# Shaping a minibinder against chloroplast ribosomal protein S20

A tyrosine stands out on the helical surface of this target, the chloroplastic 30S ribosomal protein S20, offering both a ring to pack against and a hydroxyl for hydrogen bonds. The binder is a helical protein of 86 residues.

Target sequence: MVLARPRCNESFSNEFEIFRSFTVANSPQAKKRARQNEKNRKHNASLRSMARTYVKKIQSKIEAGNYEEAQAAFQQAQPILDSMVNKGIFAKNKVARSKSRLSAKIKALKSA

Starting binder: SDDLDDVKLVLRYLVFVAGDLSPKKRRAFIERLREEMDEVLEMAEGDYRERLKSLFEKLEEALEKLERGENSAKVHNEFTREILGQ

The two are predicted to dock like this:
Amino acid sequence: MVLARPRCNESFSNEFEIFRSFTVANSPQAKKRARQNEKNRKHNASLRSMARTYVKKIQSKIEAGNYEEAQAAFQQAQPILDSMVNKGIFAKNKVARSKSRLSAKIKALKSA
Amino acid sequence: SDDLDDVKLVLRYLVFVAGDLSPKKRRAFIERLREEMDEVLEMAEGDYRERLKSLFEKLEEALEKLERGENSAKVHNEFTREILGQ
Repeated sequence: MVLARPRCNESFSNEFEIFRSFTVANSPQAKKRARQNEKNRKHNASLRSMARTYVKKIQSKIEAGNYEEAQAAFQQAQPILDSMVNKGIFAKNKVARSKSRLSAKIKALKSA
Repeated sequence: SDDLDDVKLVLRYLVFVAGDLSPKKRRAFIERLREEMDEVLEMAEGDYRERLKSLFEKLEEALEKLERGENSAKVHNEFTREILGQ
């Protein structure tokens, strides 16, 4: 049984809000008017959400048993997660633990 | 930090999201993203506008590759290199 996919507009309103938030809020005129601490908090929450979406794709490919796609998704995610650690969005040890768990699960697909 | 560093992360994320969609949803997502890009450029001014426009030109190239059915992970990796200036 194939589940109905969500409508595109409903699925992606957050993505376009993130796009507008970063492209408008980083303009020079917006920086002059904005409360910087509040914008930083909102932007950091958005960055966390983006990172979770990268990880969710890896998990989905692992659950589907698709080694090649899981490995490709992992390679897409790795530099993003590293950037988020460097920005202080995620703790270094939390990301390292997540990467280790995902890598082990992907490796198990190849062995299965 | 680096100029537009967070904007570049967001653009890379949007290429990732588009590449993970079915062809029909991908076309709709890309069509809407182009509209959002136009709106933001209309609002942007000065040097920021020109820098954003340069990033958006690279993004448009990536979106066209996705529409042609190129491998999405490859497109995402290529876009990353382009937008980081390598």

Nothing here is measured in a lab: the structures are predicted, and each outcome rests on a computed score for the interface. Every design is compared with the reference, the best design so far, which is initially the starting binder. Replacements always refer to the binder.

## R12Y

What does tyrosine do in place of this helix 1 arginine? The score is about the same, and the reference stands. R12 makes a backbone hydrogen bond with target Y54, whereas Y12 bonds to the backbone of target Q76 and packs against Q76 and P79. With other contacts shifting both ways, the gains may simply offset the losses.

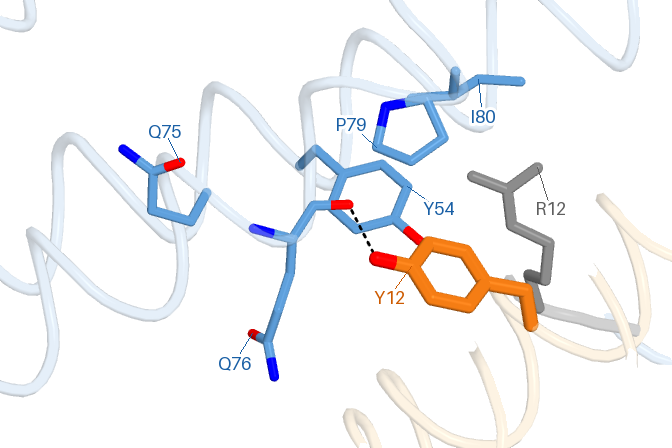
R12Y near target Y54, Q76 and P79, with the old side chain gray, the new one orange and target residues blue. Only one of the repeated predictions is pictured each time, with dashes for its possible hydrogen bonds; the text goes by what most predictions agree on, which may be fewer bonds.

## Y48R

How does arginine compare with tyrosine in helix 3? It is predicted to improve binding greatly, and this design becomes the reference. Y48 hydrogen-bonds to the backbone of target T23 and lies against N26, S27 and P28. R48 gives up that packing but bonds to the backbones of both F22 and T23. Carbonyls near a helix end often lack partners, and arginine's long, positive side chain probably serves them well.

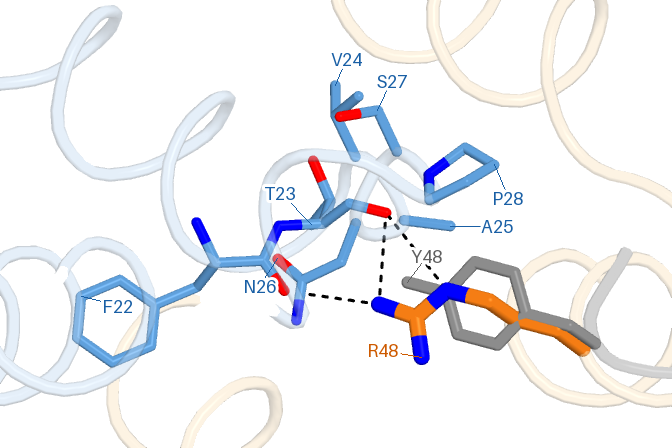
Y48R beside target F22, T23 and N26 to P28.

## L9A

What follows when this helix 1 leucine shrinks to alanine? The design is far inferior by the score and is discarded. L9 rests against target K87, while A9 only grazes M50. Binder R12 and H76 also lose their hydrogen bonds with target Y54. Leucine's bulk may hold helix 1 in position, and a new salt bridge from binder D20 to target K61 does not make up for it.

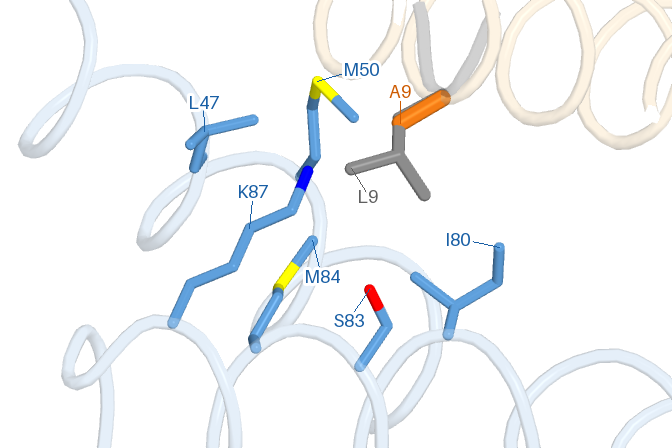
L9A with target M50 and K87.

## R12P

How does proline fare at position 12 of helix 1? It is predicted to improve binding, so it joins R48 in the reference. P12 keeps the backbone hydrogen bond with target Y54 but drops arginine's contact with I80, and binder L9 now reaches target L47, I80 and M84. Proline often disrupts helices, yet here its compact ring may let the leucine settle closer, which neither bulky arginine nor tyrosine appears to allow.

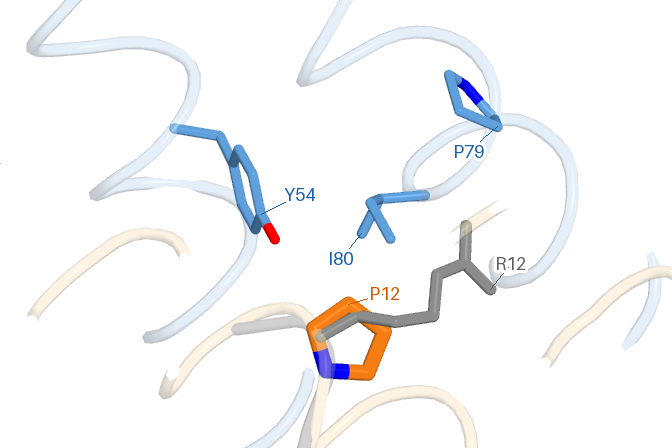
R12P near target Y54, P79 and I80.

## L84F

What is the effect of phenylalanine at this helix 4 position? The score hardly moves, and leucine stays. L84 only brushes target P79, I80 and S83, whereas the larger ring packs against P79 and S83. Extra contact at this edge seems to count for little.

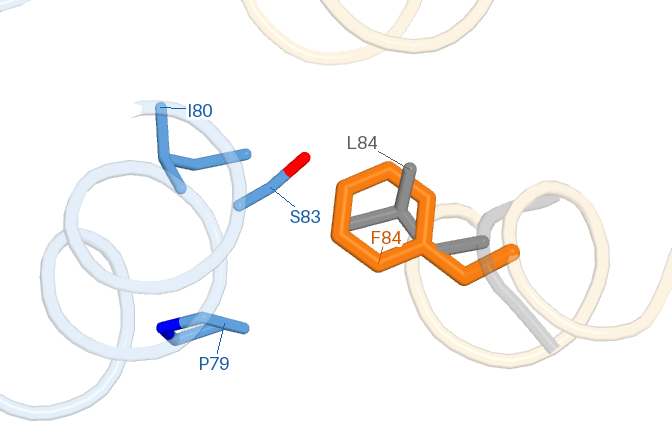
L84F beside target P79, I80 and S83.

## M37A

What happens when alanine replaces this helix 2 methionine? Predicted binding is essentially unchanged, as is the reference. M37 leans on target F19, which A37 scarcely reaches. Binder L11, L14, L33 and V40 also surround that ring and may make the methionine dispensable.

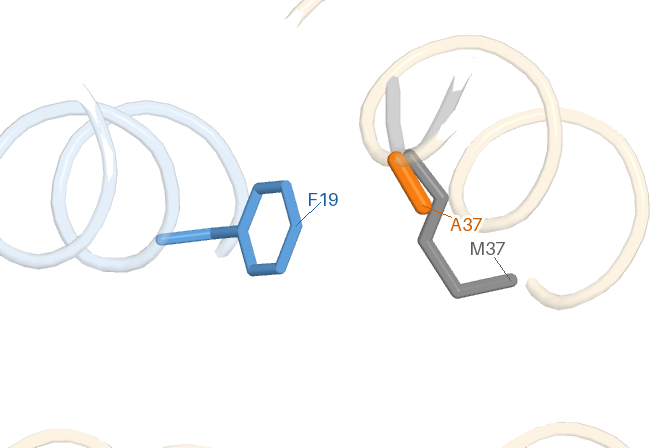
M37A next to target F19.

## D6M

How does methionine compare with aspartate early in helix 1? The designs score about level, so D6 remains. Both residues touch target F22, but nonpolar packing on K87 replaces the salt bridge to it. Binder L9 also slips off target I80 and M84. The charge pair appears replaceable.

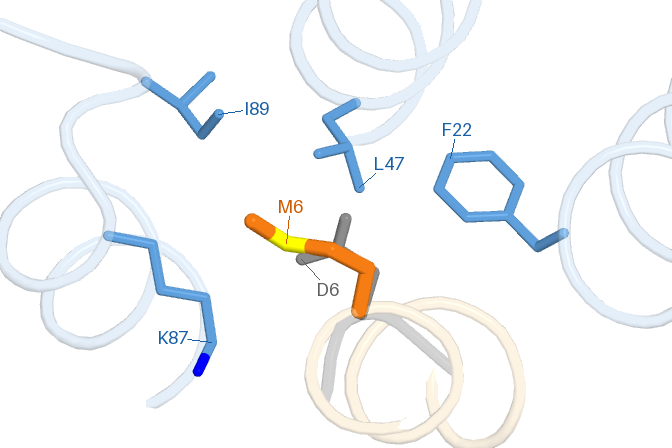
D6M near target F22 and K87.

## N77Q

What comes of lengthening this helix 4 amide? No real change in binding is predicted, and N77 is kept. Either side chain rests on target Q76, so the added methylene finds no new partner. Binder D20 loses its packing on target K57 without evident cost.

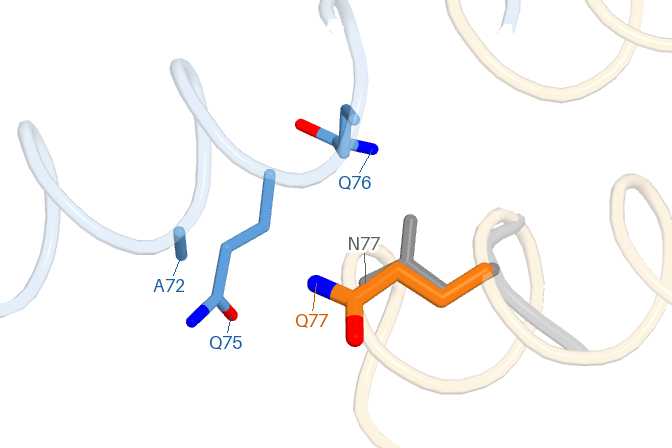
N77Q beside target Q76.

## F16V

What does valine do in place of this helix 1 phenylalanine? It is predicted to impair binding severely and is dropped. Binder F16 spans target T53, Y54, K57 and Q76, while valine reaches only Y54. That tyrosine also loses its hydrogen bond with binder P12 and its packing with H76. A short, branched side chain probably cannot fill the space or support its neighbours.

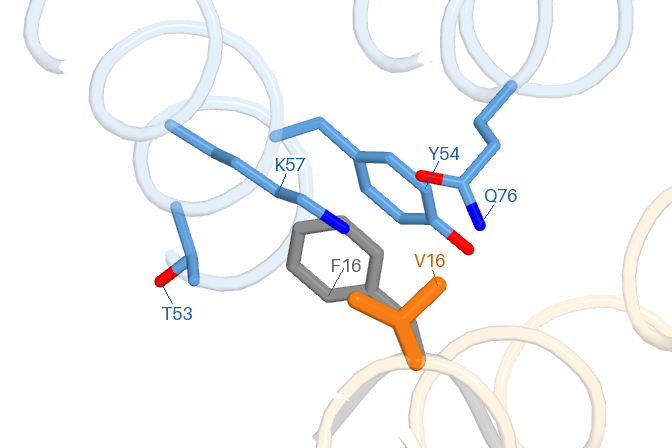
F16V among target T53, Y54, K57 and Q76.

## F29M

How does methionine serve in place of a helix 2 ring? It is about equal by the score, leaving the reference as it is. Like F29, M29 packs against target F12, E15 and F16. A flexible nonpolar chain seems able to cover this patch as well as an aromatic one.

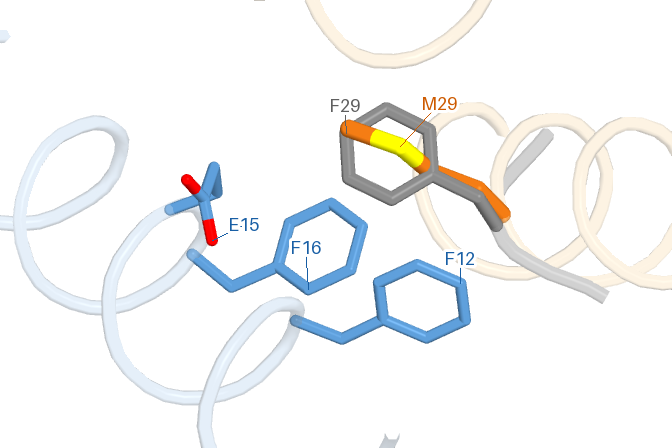
F29M against target F12, E15 and F16.

## K25E

What follows from reversing this charge in helix 2? Predicted binding stays much the same, and lysine is retained. K25 just skims target F12, and E25 has no lasting contact with the target. With no salt bridge at stake, the sign of the charge probably matters little.

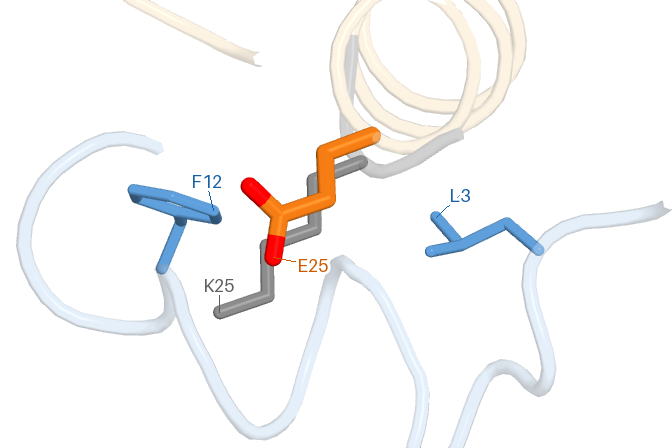
K25E near target L3 and F12.

## R48V

How does valine fare at position 48 of helix 3? The design is inferior by the score, so R48 stays. Arginine bonds to the backbones of target F22 and T23 and touches A25, whereas valine only packs on N26. Its side chain cannot donate hydrogen bonds, which supports the inference that those bonds underlie arginine's advantage.

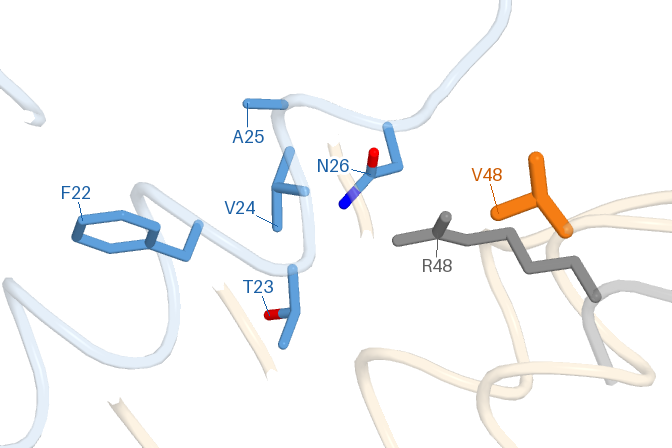
R48V beside target F22, T23, A25 and N26.

## L21K

What does lysine do in the loop after helix 1? It makes no clear difference to the score and is not adopted. L21 lies against target F12, while K21 keeps no consistent target contact. This peripheral packing seems expendable, perhaps because binder F29 also covers that ring.

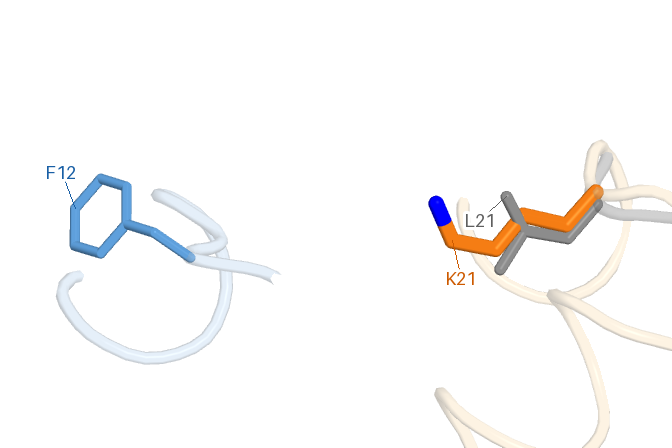
L21K near target F12.

## K25I

What about a nonpolar residue at position 25 of helix 2? The design roughly ties with the reference, which keeps K25. Isoleucine turns lysine's glancing contact into packing on target C8 and F12. Positive, negative and nonpolar side chains all score alike here, suggesting that this position contributes little.

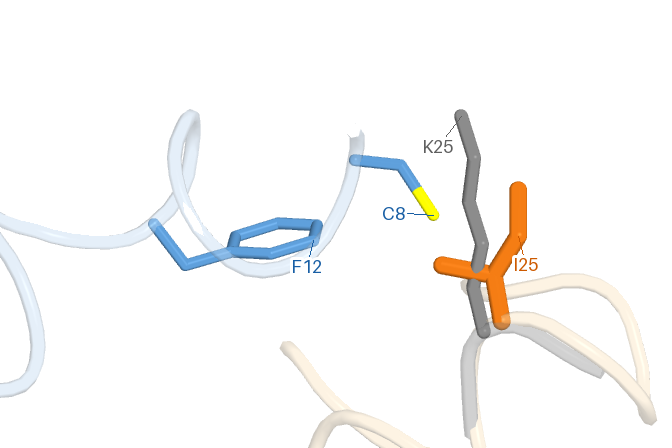
K25I with target C8 and F12.

## V40L

What is the effect of enlarging this helix 2 valine? Binding is predicted to be similar, and V40 remains. Leucine keeps the contacts with target F19 and T23 and adds R20. Binder V10 gains target F19, but V7 leaves T23 and L9 leaves I80, so the added bulk may merely redistribute the packing.

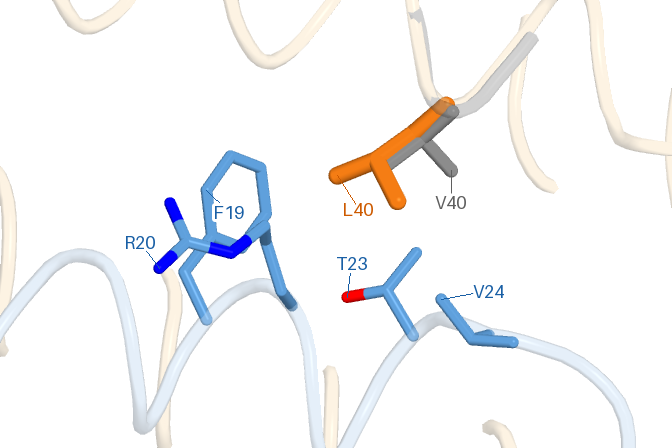
V40L against target F19, R20 and T23.

## Y13E

How does glutamate compare with this helix 1 tyrosine? It is far inferior by the score and is set aside. Y13 hydrogen-bonds to target E15 and packs on E15, M50, T53 and Y54. E13 retains M50, Y54 and a backbone bond with Y54, but loses T53 and brings a negative charge close to E15. Both lost ring packing and repulsion probably contribute.

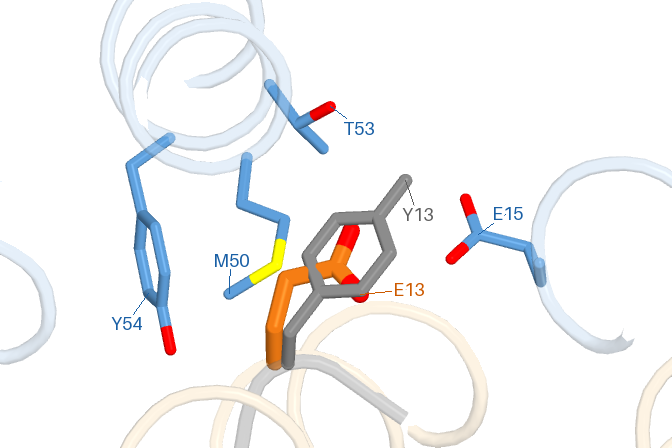
Y13E among target E15, M50, T53 and Y54.

## Y13P

And how does proline fare at the same position? A large loss of binding is predicted, so Y13 stays. P13 touches target M50 and Y54 but loses E15, T53 and the backbone bond with Y54. Since an uncharged replacement also does badly, the missing tyrosine side chain is the likely common cause, though proline may distort the helix too.

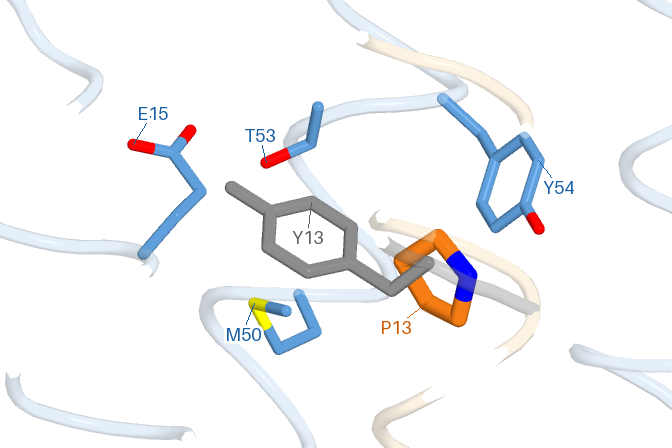
Y13P with target E15, M50, T53 and Y54.

## R32G

What happens when this helix 2 arginine becomes glycine? The score holds roughly steady, and the reference keeps R32. Arginine lies against target F16, which glycine hardly reaches. Binder F29, L33 and E36 also cover that ring, which may explain the tolerance.

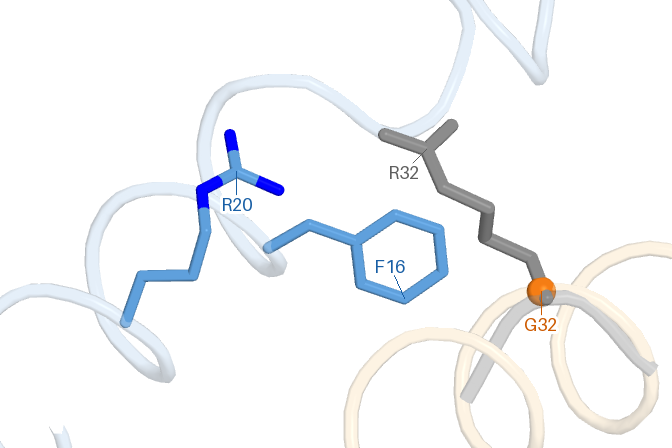
R32G near target F16 and R20.

## L33W

What does tryptophan do in place of this helix 2 leucine? Predicted binding is little affected, and L33 is kept. Both residues pack on target F16 and F19, while binder Y13 and V17 lose contact with target E15, including the tyrosine's hydrogen bond. That bond alone is therefore unlikely to explain the value of Y13.

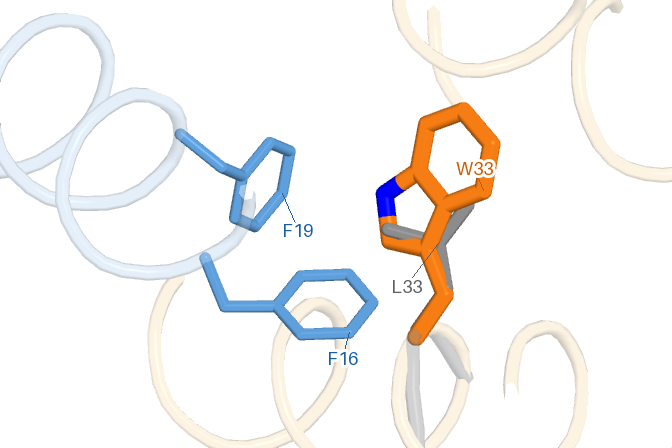
L33W against target F16 and F19.

## What this target wants from a binder

The best design carries Y48R and R12P. It is far superior to the starting binder by the score, and its interface is predicted with confidence.

Final binder: SDDLDDVKLVLPYLVFVAGDLSPKKRRAFIERLREEMDEVLEMAEGDRRERLKSLFEKLEEALEKLERGENSAKVHNEFTREILGQ

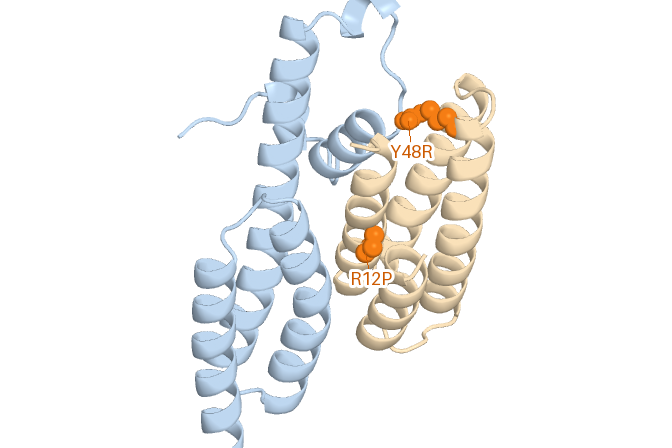
The final complex, with the target pale blue, the binder pale orange and the changed side chains at positions 12 and 48 as orange spheres.

The predictions favor a well-seated helix 1. It needs a sizeable nonpolar residue such as leucine at 9, facing target L47, I80, M84 and K87, and aromatic rings at 13 and 16, packed around target T53 and Y54. Proline is the preferred residue of those tried at 12. In helix 3, they favor arginine at 48, donating hydrogen bonds to the backbone of target F22 and T23.

Helix 2 covers target F12, F16 and F19 and tolerates each single replacement tried, though this does not show that several could be combined. Added packing from binder positions 25, 40 or 84 brings no predicted gain. The changes to avoid are shrinking binder L9 or F16, exchanging Y13 for proline or for an acid beside target E15, and putting a short nonpolar side chain at 48.